A binder for this site has to solve a mixed chemical problem. The target, a DUF4224 domain-containing protein from Betaproteobacteria, presents helices where charged and nonpolar side chains sit close together, beside a loop with exposed backbone. An antibody must cover the nonpolar groups without stranding the polar ones, which need hydrogen-bond partners once water is displaced.

Target sequence: MNPTLTASELEAITGYRTPSRQLQTLHDRGFTRAYRNRLGEVVLERPHYDAVCRGEYARTNQTRPTVNTTFLRRAA

Starting antibody Fv: VH: EVQLVESGGGLVQPGGSLRLSCAASGFTSSTYIMHWVRQAPGKGLEWVASILSYSGSTSYADSVKGRFTISADTSKNTAYLQMNSLRAEDTAVYYCARLGRTPSSDSDRVHYPYYWGQGTLVTVSS VL: DIQMTQSPSSLSASVGDRVTITCRASQSIDPFFAWYQQKPGKAPKLLIYSASYLQSGVPSRFSGSRSGTDFTLTISSLQPEDFATYYCQQYYGAGFALTFGQGTKVEIK

Modelled complex:
């Protein structure tokens, strides 16, 4: 079992061949640790995929303080 | 050419178990997503469960979590639905549905759900 | 999860009428949206995929469109064989919960 999802698996779960659209789909569906490597390929770690599918990983809208730097500076 | 065939339906008492099978033929991709969808008599379509064939990752509707288990044997091109602790509200025709790939050379989009089996009836009755 | 709100729940129309059925998704699902036709005793039959693409073998009187999260199935001139129940369905990020609209029963007057 590959440690990351294969290109064929990424196409199957996202419905897209284009890396930028694959990544957007993954982020929209809660795979917040998906990213593009230096070659522009989407990387999704299999443990992360499985955790999201089991409902064990936090959704993006609750785990990313993207619009307020105050969240980034809090001790708690 | 492409075909999905469900089997394993029948009459069972509440609290009983059944195992449904969905045999696929004519598909060329070994990486696929399989779904079980059910339809109670006179009612609409309700998604039950999904599996990604390669990894075995699964998702379930809240109404069946903890009672139903979806699985796949890719060497046999077959998906299964193990149904335990059956209730009267589980009475339905159970369809398997498999996402296909587009038949056109769409450079970006790769699939849509368009293959369905004929269904198998599960009746849960005392 | 992604909710699909389909309307109307039923309608009656005459042969030759233009029929419109709508679905609204609770979030963006890009074009990963399908329309199905189901006749009594049969499995659902795919009509439209990717919101607007006509499935092979489906008559050209069927068409689909998307505006944001609103999806529309149109039958330009209703035929007797179009008596059926129609369902919308999302498949965005396939492998997770699929959701269907509750269905629209189309009856011929």
């Amino acid at each position: 079992m590959n440690p990351t999802l294969t290109a064929s698996e990424l196409e199957a779960i996202t419905g897209y061949r284009t890396p930028s659209r694959q990544l957007q789909t993954l982020h929209d569906r809660g795979f917040t640790r998906a990213y593009r490597n230096r070659l522009g390929e989407v990387v999704l770690e299999r443990p992360h995929y499985d955790a999201v599918c089991r409902g064990e990983y936090a959704r993006t809208n609750q785990t990313r303080p993207t619009v307020n730097t105050t969240f980034l500076r809090r001790a708690a | 050419e492409v075909q999905l065939v469900e089997s394993g339906g029948g009459l069972v008492q509440p609290g009983g178990s059944l195992r449904l099978s969905c045999a696929a033929s004519g598909f060329t991709s070994s990486t696929y997503i399989m779904h079980w969808v059910r339809q109670a008599p006179g009612k609409g379509l309700e998604w039950v469960a999904s599996i990604l064939s390669y990894s075995g990752s699964t998702s379930y509707a809240d109404s069946v979590k903890g009672r139903f288990t979806i699985s796949a044997d890719t060497s046999k091109n077959t998906a299964y639905l193990q149904m335990n602790s059956l209730r009267a509200e589980d009475t339905a025709v159970y369809y398997c549905a498999r996402l296909g790939r587009t038949p056109s050379s769409d450079s970006d989009r790769v699939h849509y759900p368009y293959y369905w089996g004929q269904g198998t009836l599960v009746t849960v009755s005392s | 999860d992604i909710q699909m709100t389909q309307s109307p729940s039923s309608l009656s129309a005459s042969v030759g009428d233009r029929v419109t059925i709508t679905c609204r998704a609770s979030q963006s699902i890009d074009p990963f949206f399908a329309w199905y036709q189901q006749k009594p005793g049969k499995a659902p039959k795919l009509l439209i995929y990717s919101a607007s693409y006509l499935q092979s073998g489906v008559p050209s009187r069927f068409s689909g469109s998307r505006s944001g999260t609103d999806f529309t199935l149109t039958i330009s001139s209703l035929q007797p064989e179009d008596f059926a129940t129609y369902y919308c369905q999302q498949y965005y990020g396939a492998g997770f919960a699929l959701t269907f609209g509750q269905g629209t029963k189309v009856e011929i007057k």

All structures here are modeled, so every binding effect is a prediction rather than a measurement. Antibody residues are marked HC (heavy chain) or LC (light chain), and unmarked residues belong to the target. Numbering is sequential along each chain. Each trial is compared with the template, the best design so far.

## Trial 1

Q: LC F32, in CDR-L1, rests against the target's G15 and Y16. Is the LC F32W variant's predicted binding stronger or weaker?

A: Stronger, and it becomes the template. Tryptophan keeps both contacts and adds a hydrogen bond to Y16, while HC S55 gains one to R46. The indole probably suits this loop by offering both a broad face and an NH donor.

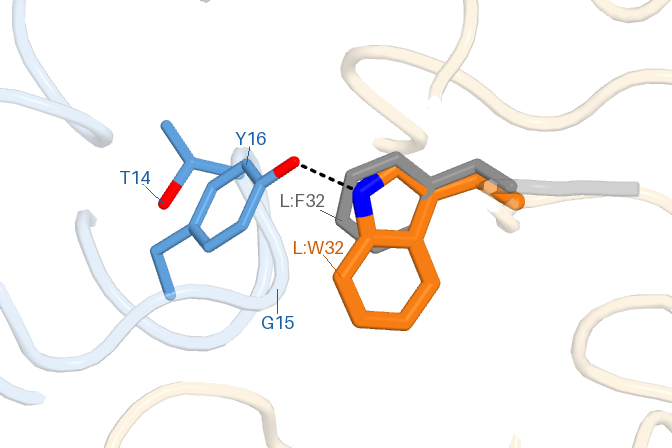
LC F32W beside T14, G15 and Y16, with the old side chain gray, the new one orange and target residues blue. Here and below, any dashes link polar atoms that lie close in one sampled model; the description keeps to bonds found in a majority of the models.

## Trial 2

Q: HC D106, in CDR-H3, hydrogen-bonds to R17 through its backbone. What happens to predicted binding with HC D106T?

A: It likely goes down. Threonine makes no lasting target contact, and LC G95 loses its bond to Y49, although LC F96 now meets I13. Aspartate may help shape the loop so that its backbone reaches R17.

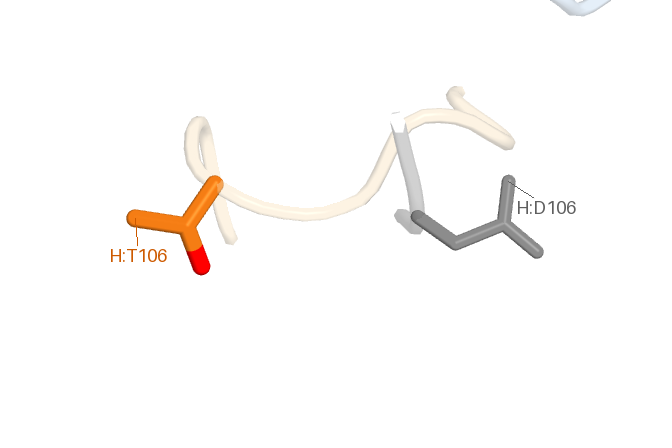
HC D106T, with the old binder overlaid on the new pose and no target residue near enough to draw.

## Trial 3

Q: LC F96, in CDR-L3, lies against R29 and F31. Say we engineer in LC F96V: gain, loss or no real change in predicted binding?

A: Gain, and the substitution is kept. Valine touches the same residues, while HC S55 loses its bond to R46. These contacts do not explain the improvement, though a smaller side chain may fit more easily.

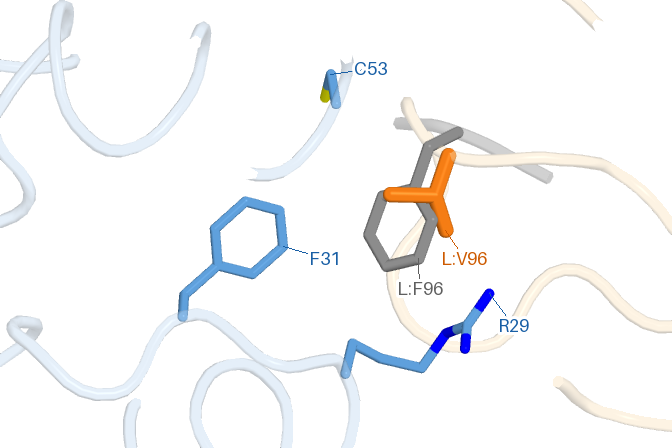
LC F96V with target residues R29, F31 and C53.

## Trial 4

Q: HC L52, in CDR-H2, contacts E9, I13 and Y49. Should we expect stronger or weaker binding from HC L52D?

A: Much weaker, with no reliable pose to inspect. Aspartate probably fails by removing nonpolar cover from I13 and Y49, and its charge may also repel E9.

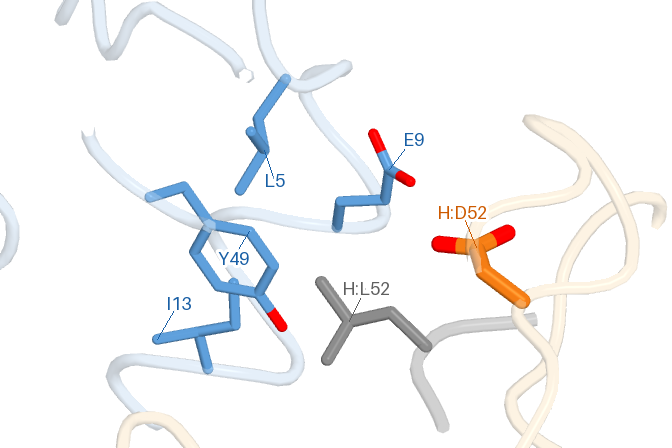
HC L52D with target residues L5, E9, I13 and Y49.

## Trial 5

Q: The backbone of LC G95, in CDR-L3, hydrogen-bonds to Y49. How does modeled binding respond to LC G95F?

A: It likely drops. Phenylalanine reaches I13, but the Y49 bond disappears. The loop may need glycine's small size or flexibility to place its backbone there.

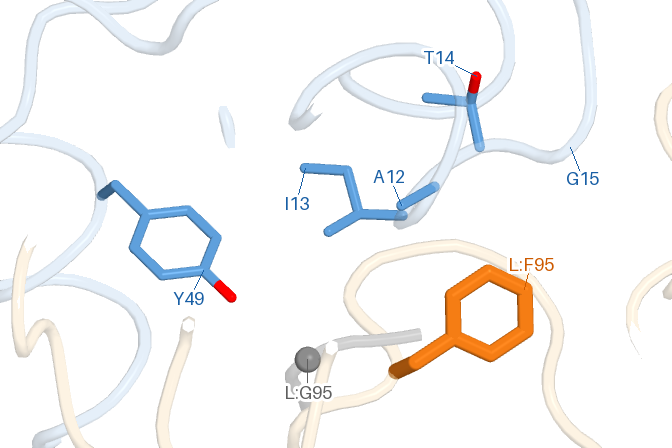
LC G95F with target residues A12, I13, T14, G15 and Y49.

## Trial 6

Q: Suppose the same glycine, still bonded to Y49 in the template, is changed by LC G95E. Is a gain, a loss or no real change predicted?

A: A large loss, and the complex cannot be modeled with confidence. Glutamate presumably shares phenylalanine's problem of fit and adds a charge that is costly to bury.

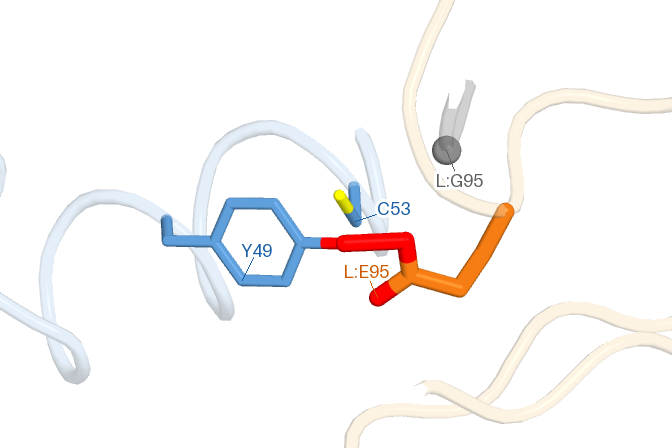
LC G95E with target residues Y49 and C53.

## Trial 7

Q: HC D108, in CDR-H3, touches Y16, pairs backbones with R17, hydrogen-bonds to T18 and forms a salt bridge with R21. Is HC D108S predicted to bind more strongly or more weakly?

A: Neither; about equal, so the template stands. Serine retains only the backbone pairing with R17. The lost polar contacts may barely repay the cost of stripping water from aspartate.

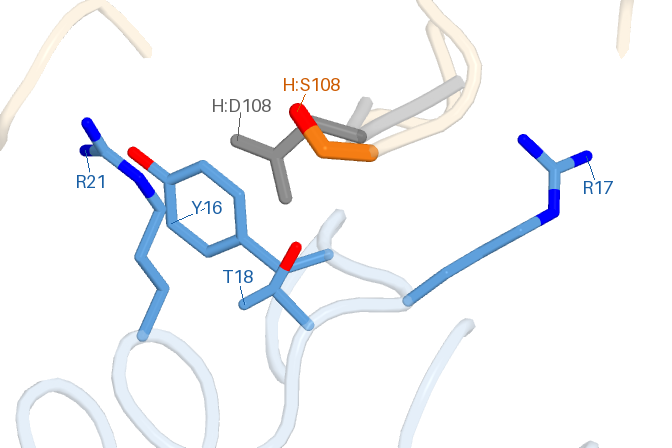
HC D108S with target residues Y16, R17, T18 and R21.

## Trial 8

Q: In the current template, LC W32 covers G15 and Y16 and hydrogen-bonds to the T14 backbone. What happens to computed binding with LC W32M?

A: It likely stays put, and tryptophan remains. Methionine covers the same residues without the hydrogen bond. New contacts of HC Y54 with E9 and HC S55 with R46 may compensate.

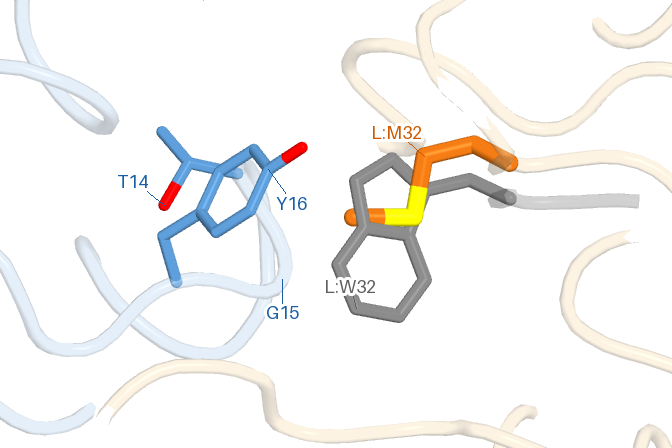
LC W32M with target residues T14, G15 and Y16.

## Trial 9

Q: HC S55 has no stable target contact, LC D30 hydrogen-bonds to Y16, and LC G93 grazes I13, T25 and R29. Say we combine HC S55G, LC D30L and LC G93E: predicted gain, loss or no real change?

A: A large loss. The glycine only brushes M1 and R46, the leucine meets Y16 without a hydrogen bond, and the glutamate scarcely reaches R29. Also lost are the contacts of HC L52 with I13 and LC I2 with R29, and the bond from LC Y92 to D28. The damage is widespread, and no single substitution can be blamed.

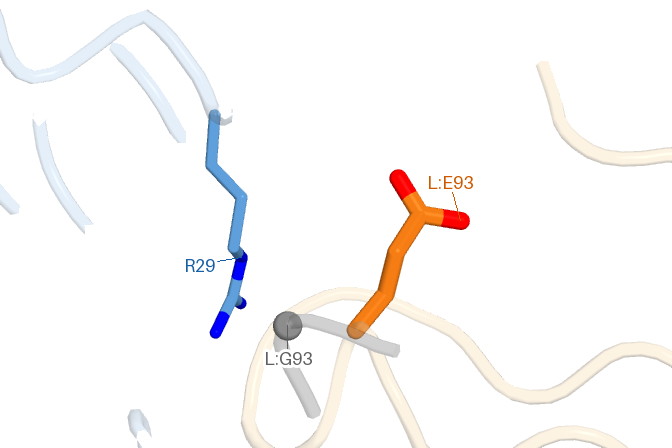
LC G93E near R29, with the old binder overlaid on the new pose.

## Trial 10

Q: HC Y112, in CDR-H3, leans on A12. Pick the word for the HC Y112R variant's predicted binding: stronger or weaker?

A: Stronger, making this the new template. Arginine hydrogen-bonds to the backbones of A12 and I13 and touches G15, while HC S55 meets R46. Carbonyls near a helix's end often lack partners, which probably makes this long, positive donor a good match.

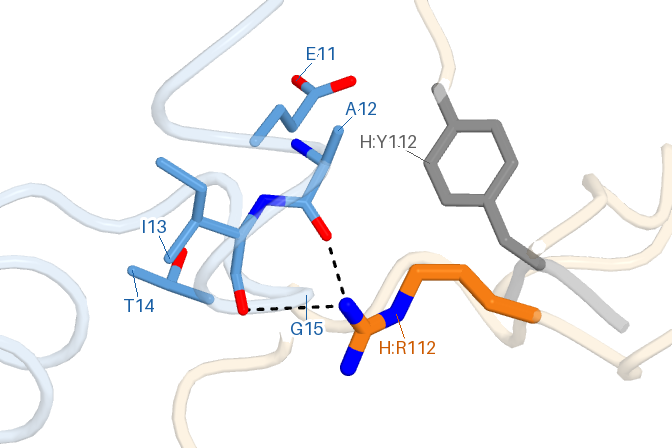
HC Y112R with target residues E11, A12, I13, T14 and G15.

## Trial 11

Q: HC V110, in CDR-H3, contacts E11 and R17 and pairs backbones with G15. Where does predicted binding go with HC V110L?

A: It likely holds steady, so valine stays. Leucine preserves these interactions and adds packing against G15, and HC R101 no longer sits close to the like-charged R17. The backbone pairing, which either residue supplies, may be what counts.

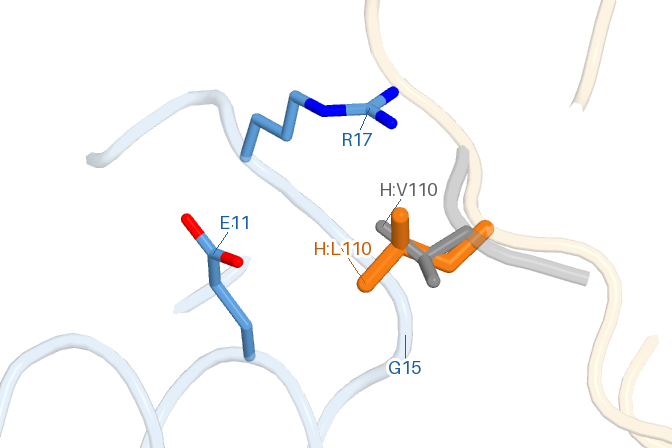
HC V110L with target residues E11, G15 and R17.

## Trial 12

Q: LC W32 now lies across G15 and Y16, hydrogen-bonding to Y16 and the T14 backbone. Would LC W32R bring a predicted gain, a loss or no real change?

A: A large loss. Arginine touches T14 and keeps that backbone bond but abandons G15 and Y16. The pose shifts, and although HC V110 gains contact with G15, HC R112 loses its bonds to A12 and I13, and HC R109 its bond to R17. A donor seems a poor replacement for nonpolar cover here.

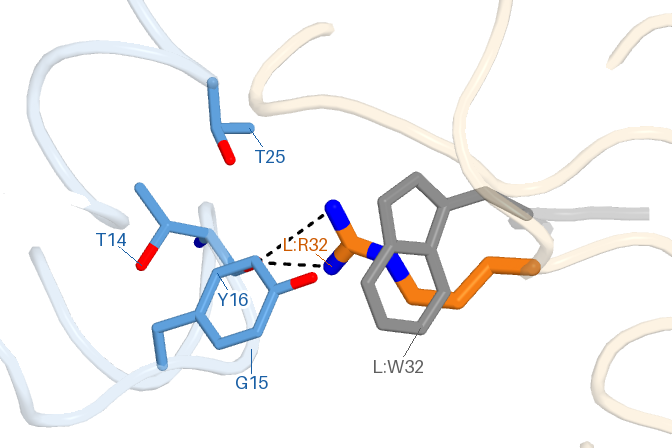
LC W32R with T14, G15, Y16 and T25, the old binder overlaid on the new pose.

## Trial 13

Q: HC I33, in CDR-H1, sits against A12 and I13. Is modeled binding stronger or weaker with HC I33G?

A: Much weaker. Glycine makes no persistent contact, and the antibody shifts. HC Y32 picks up A12 and the bonds to R17 rearrange, while HC T31 leaves E9 and HC S55 leaves R46. Isoleucine's bulk probably seats the heavy chain on this helix.

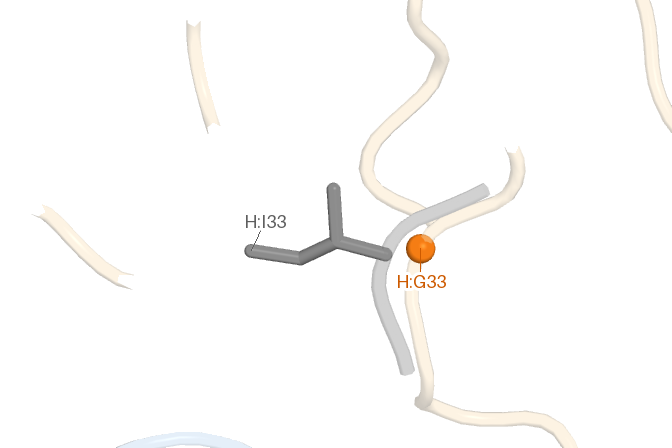
HC I33G, with the old binder overlaid on the new pose and no target residue within drawing range.

## Trial 14

Q: HC S59, in CDR-H2, touches C53. What does HC S59M do to expected binding?

A: It likely lowers it. Methionine still touches C53 and finds no new partner, while LC W32 loses its bond to T14. The local contacts offer no clear explanation.

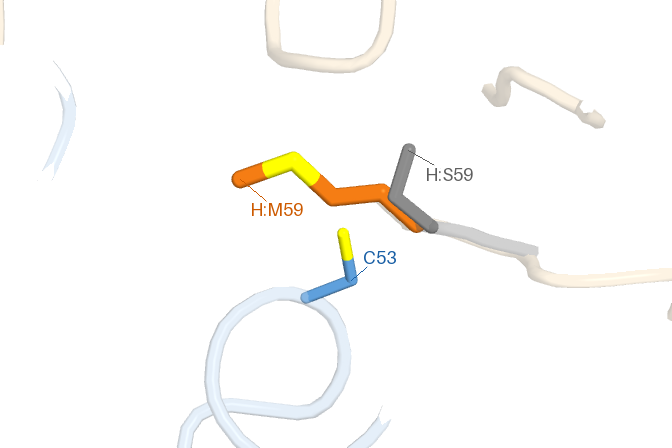
HC S59M with target residue C53.

## Trial 15

Q: Say we try LC W32M again, on the template containing HC R112, where tryptophan covers G15 and Y16 and bonds to both T14 and Y16. Gain, loss or no real change in predicted binding?

A: Loss. Methionine keeps the packing but neither hydrogen bond, and HC R109 is no longer close to R21. Compared with trial 8, there is an extra bond to lose and no new packing elsewhere, which may explain the difference.

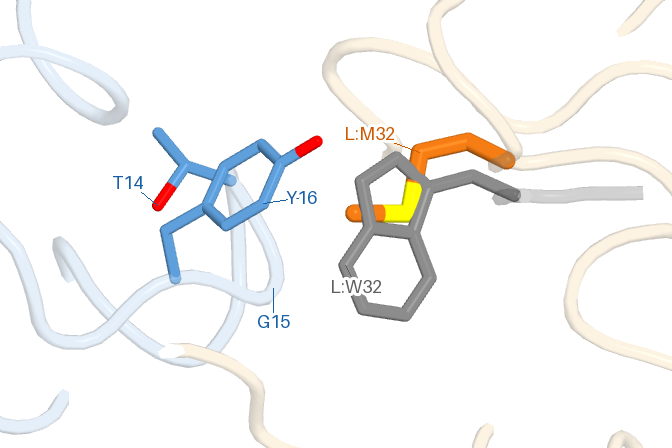
LC W32M beside target residues T14, G15 and Y16.

## Trial 16

Q: HC S57, in CDR-H2, touches Y49 and hydrogen-bonds to D50. HC V110 contacts E11, G15 and R17, and LC A97, in CDR-L3, just brushes R29. With HC S57L, HC V110L and LC A97S together, is predicted binding stronger or weaker?

A: Stronger, and all three enter the template. HC L57 trades the D50 bond for packing against L5, R46 and Y49. HC L110 behaves as in trial 11, and LC S97 hydrogen-bonds to R29. Meanwhile HC L52 leaves Y49, and HC R101 and HC R109 disengage from R17. Since HC V110L alone changed little, the broader nonpolar contact, the new bond or both may be responsible, but neither is isolated.

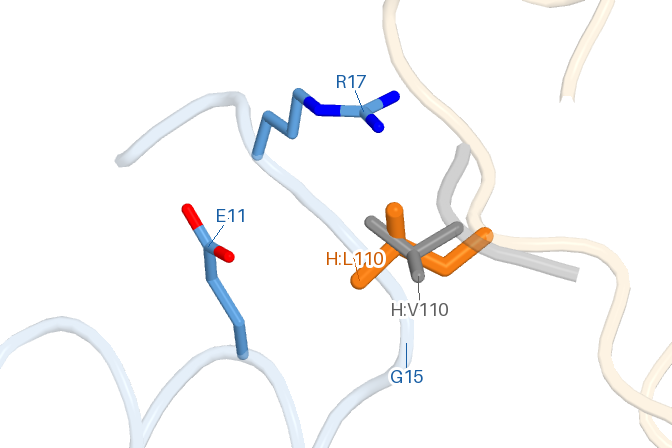
HC V110L beside target residues E11, G15 and R17.

## Trial 17

Q: HC L52 contacts E9 and I13, LC A94 pairs backbones with I13, and LC G95 bonds to Y49. What happens to predicted binding with HC L52D, LC A94G and LC G95Y combined?

A: It likely falls steeply, and no trustworthy pose emerges. HC L52D was harmful alone, as were other replacements of LC G95, so both are suspects. The effect of LC A94G cannot be separated.

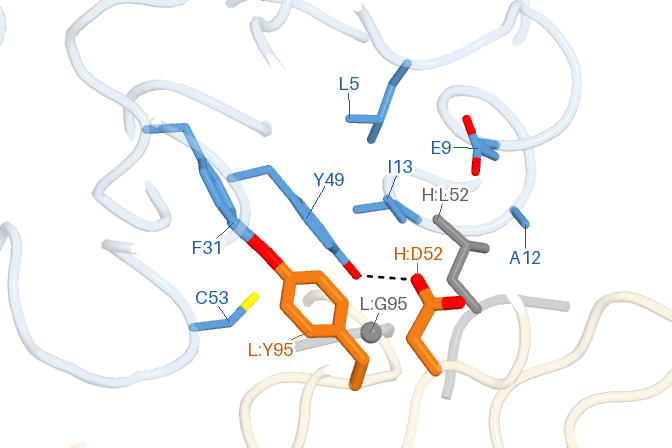
LC G95Y and HC L52D with target residues L5, E9, A12, I13, F31, Y49 and C53.

## Trial 18

Q: Suppose HC L52G removes the side chain that rests on E9 and I13. Predicted gain, loss or no real change?

A: A large loss, with the binding pose left uncertain. Glycine adds no charge, so this result and trial 4 together suggest that leucine's nonpolar bulk itself matters.

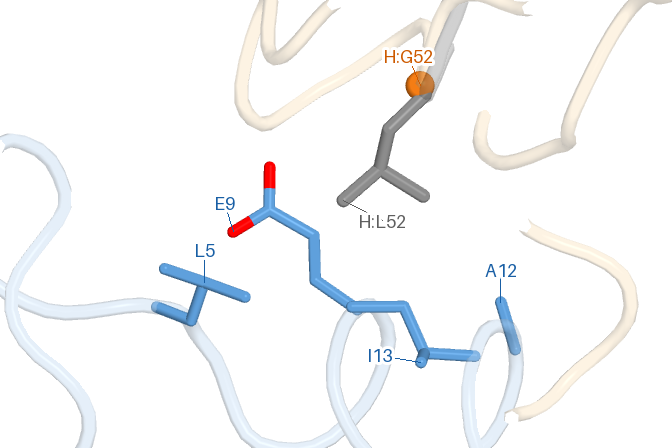
HC L52G with L5, E9, A12 and I13, the variant overlaid on the earlier design's pose.

## What the target wants

The best design comes from trial 16 and carries HC S57L, HC V110L, HC Y112R, LC F32W, LC F96V and LC A97S. It is predicted to bind far better than the starting antibody, with a confidently modeled interface.

Final sequence: VH: EVQLVESGGGLVQPGGSLRLSCAASGFTSSTYIMHWVRQAPGKGLEWVASILSYSGLTSYADSVKGRFTISADTSKNTAYLQMNSLRAEDTAVYYCARLGRTPSSDSDRLHRPYYWGQGTLVTVSS VL: DIQMTQSPSSLSASVGDRVTITCRASQSIDPWFAWYQQKPGKAPKLLIYSASYLQSGVPSRFSGSRSGTDFTLTISSLQPEDFATYYCQQYYGAGVSLTFGQGTKVEIK

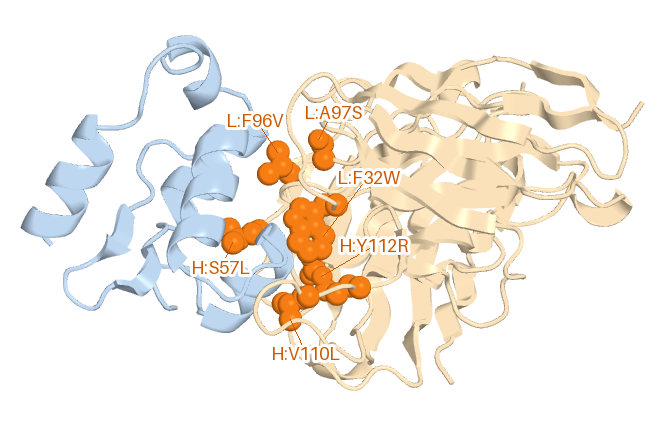
The final complex, with the target pale blue, the binder pale orange and side chains that differ from the start as orange spheres.

The predictions favor aliphatic bulk around the target's I13, supplied by HC I33 and HC L52. They favor tryptophan at LC 32 to cover and bond to the G15–Y16 loop, arginine at HC 112 to reach the A12 backbone, and compact valine at LC 96 against R29 and F31. Leucine at HC 57 and serine at LC 97 are supported only as part of a combination.

Backbone hydrogen bonds carry much of the remaining interface: HC D106 and HC D108 to R17, HC L110 to G15, LC Y92 to R29, LC A94 to I13 and LC G95 to Y49. The models prefer keeping glycine at LC 95 and aspartate at HC 106, but tolerate serine at HC 108 and either valine or leucine at HC 110. They disfavor stripping the side chain from HC 33 or HC 52, placing acid at HC 52 or LC 95, and introducing arginine at LC 32 or methionine at HC 59.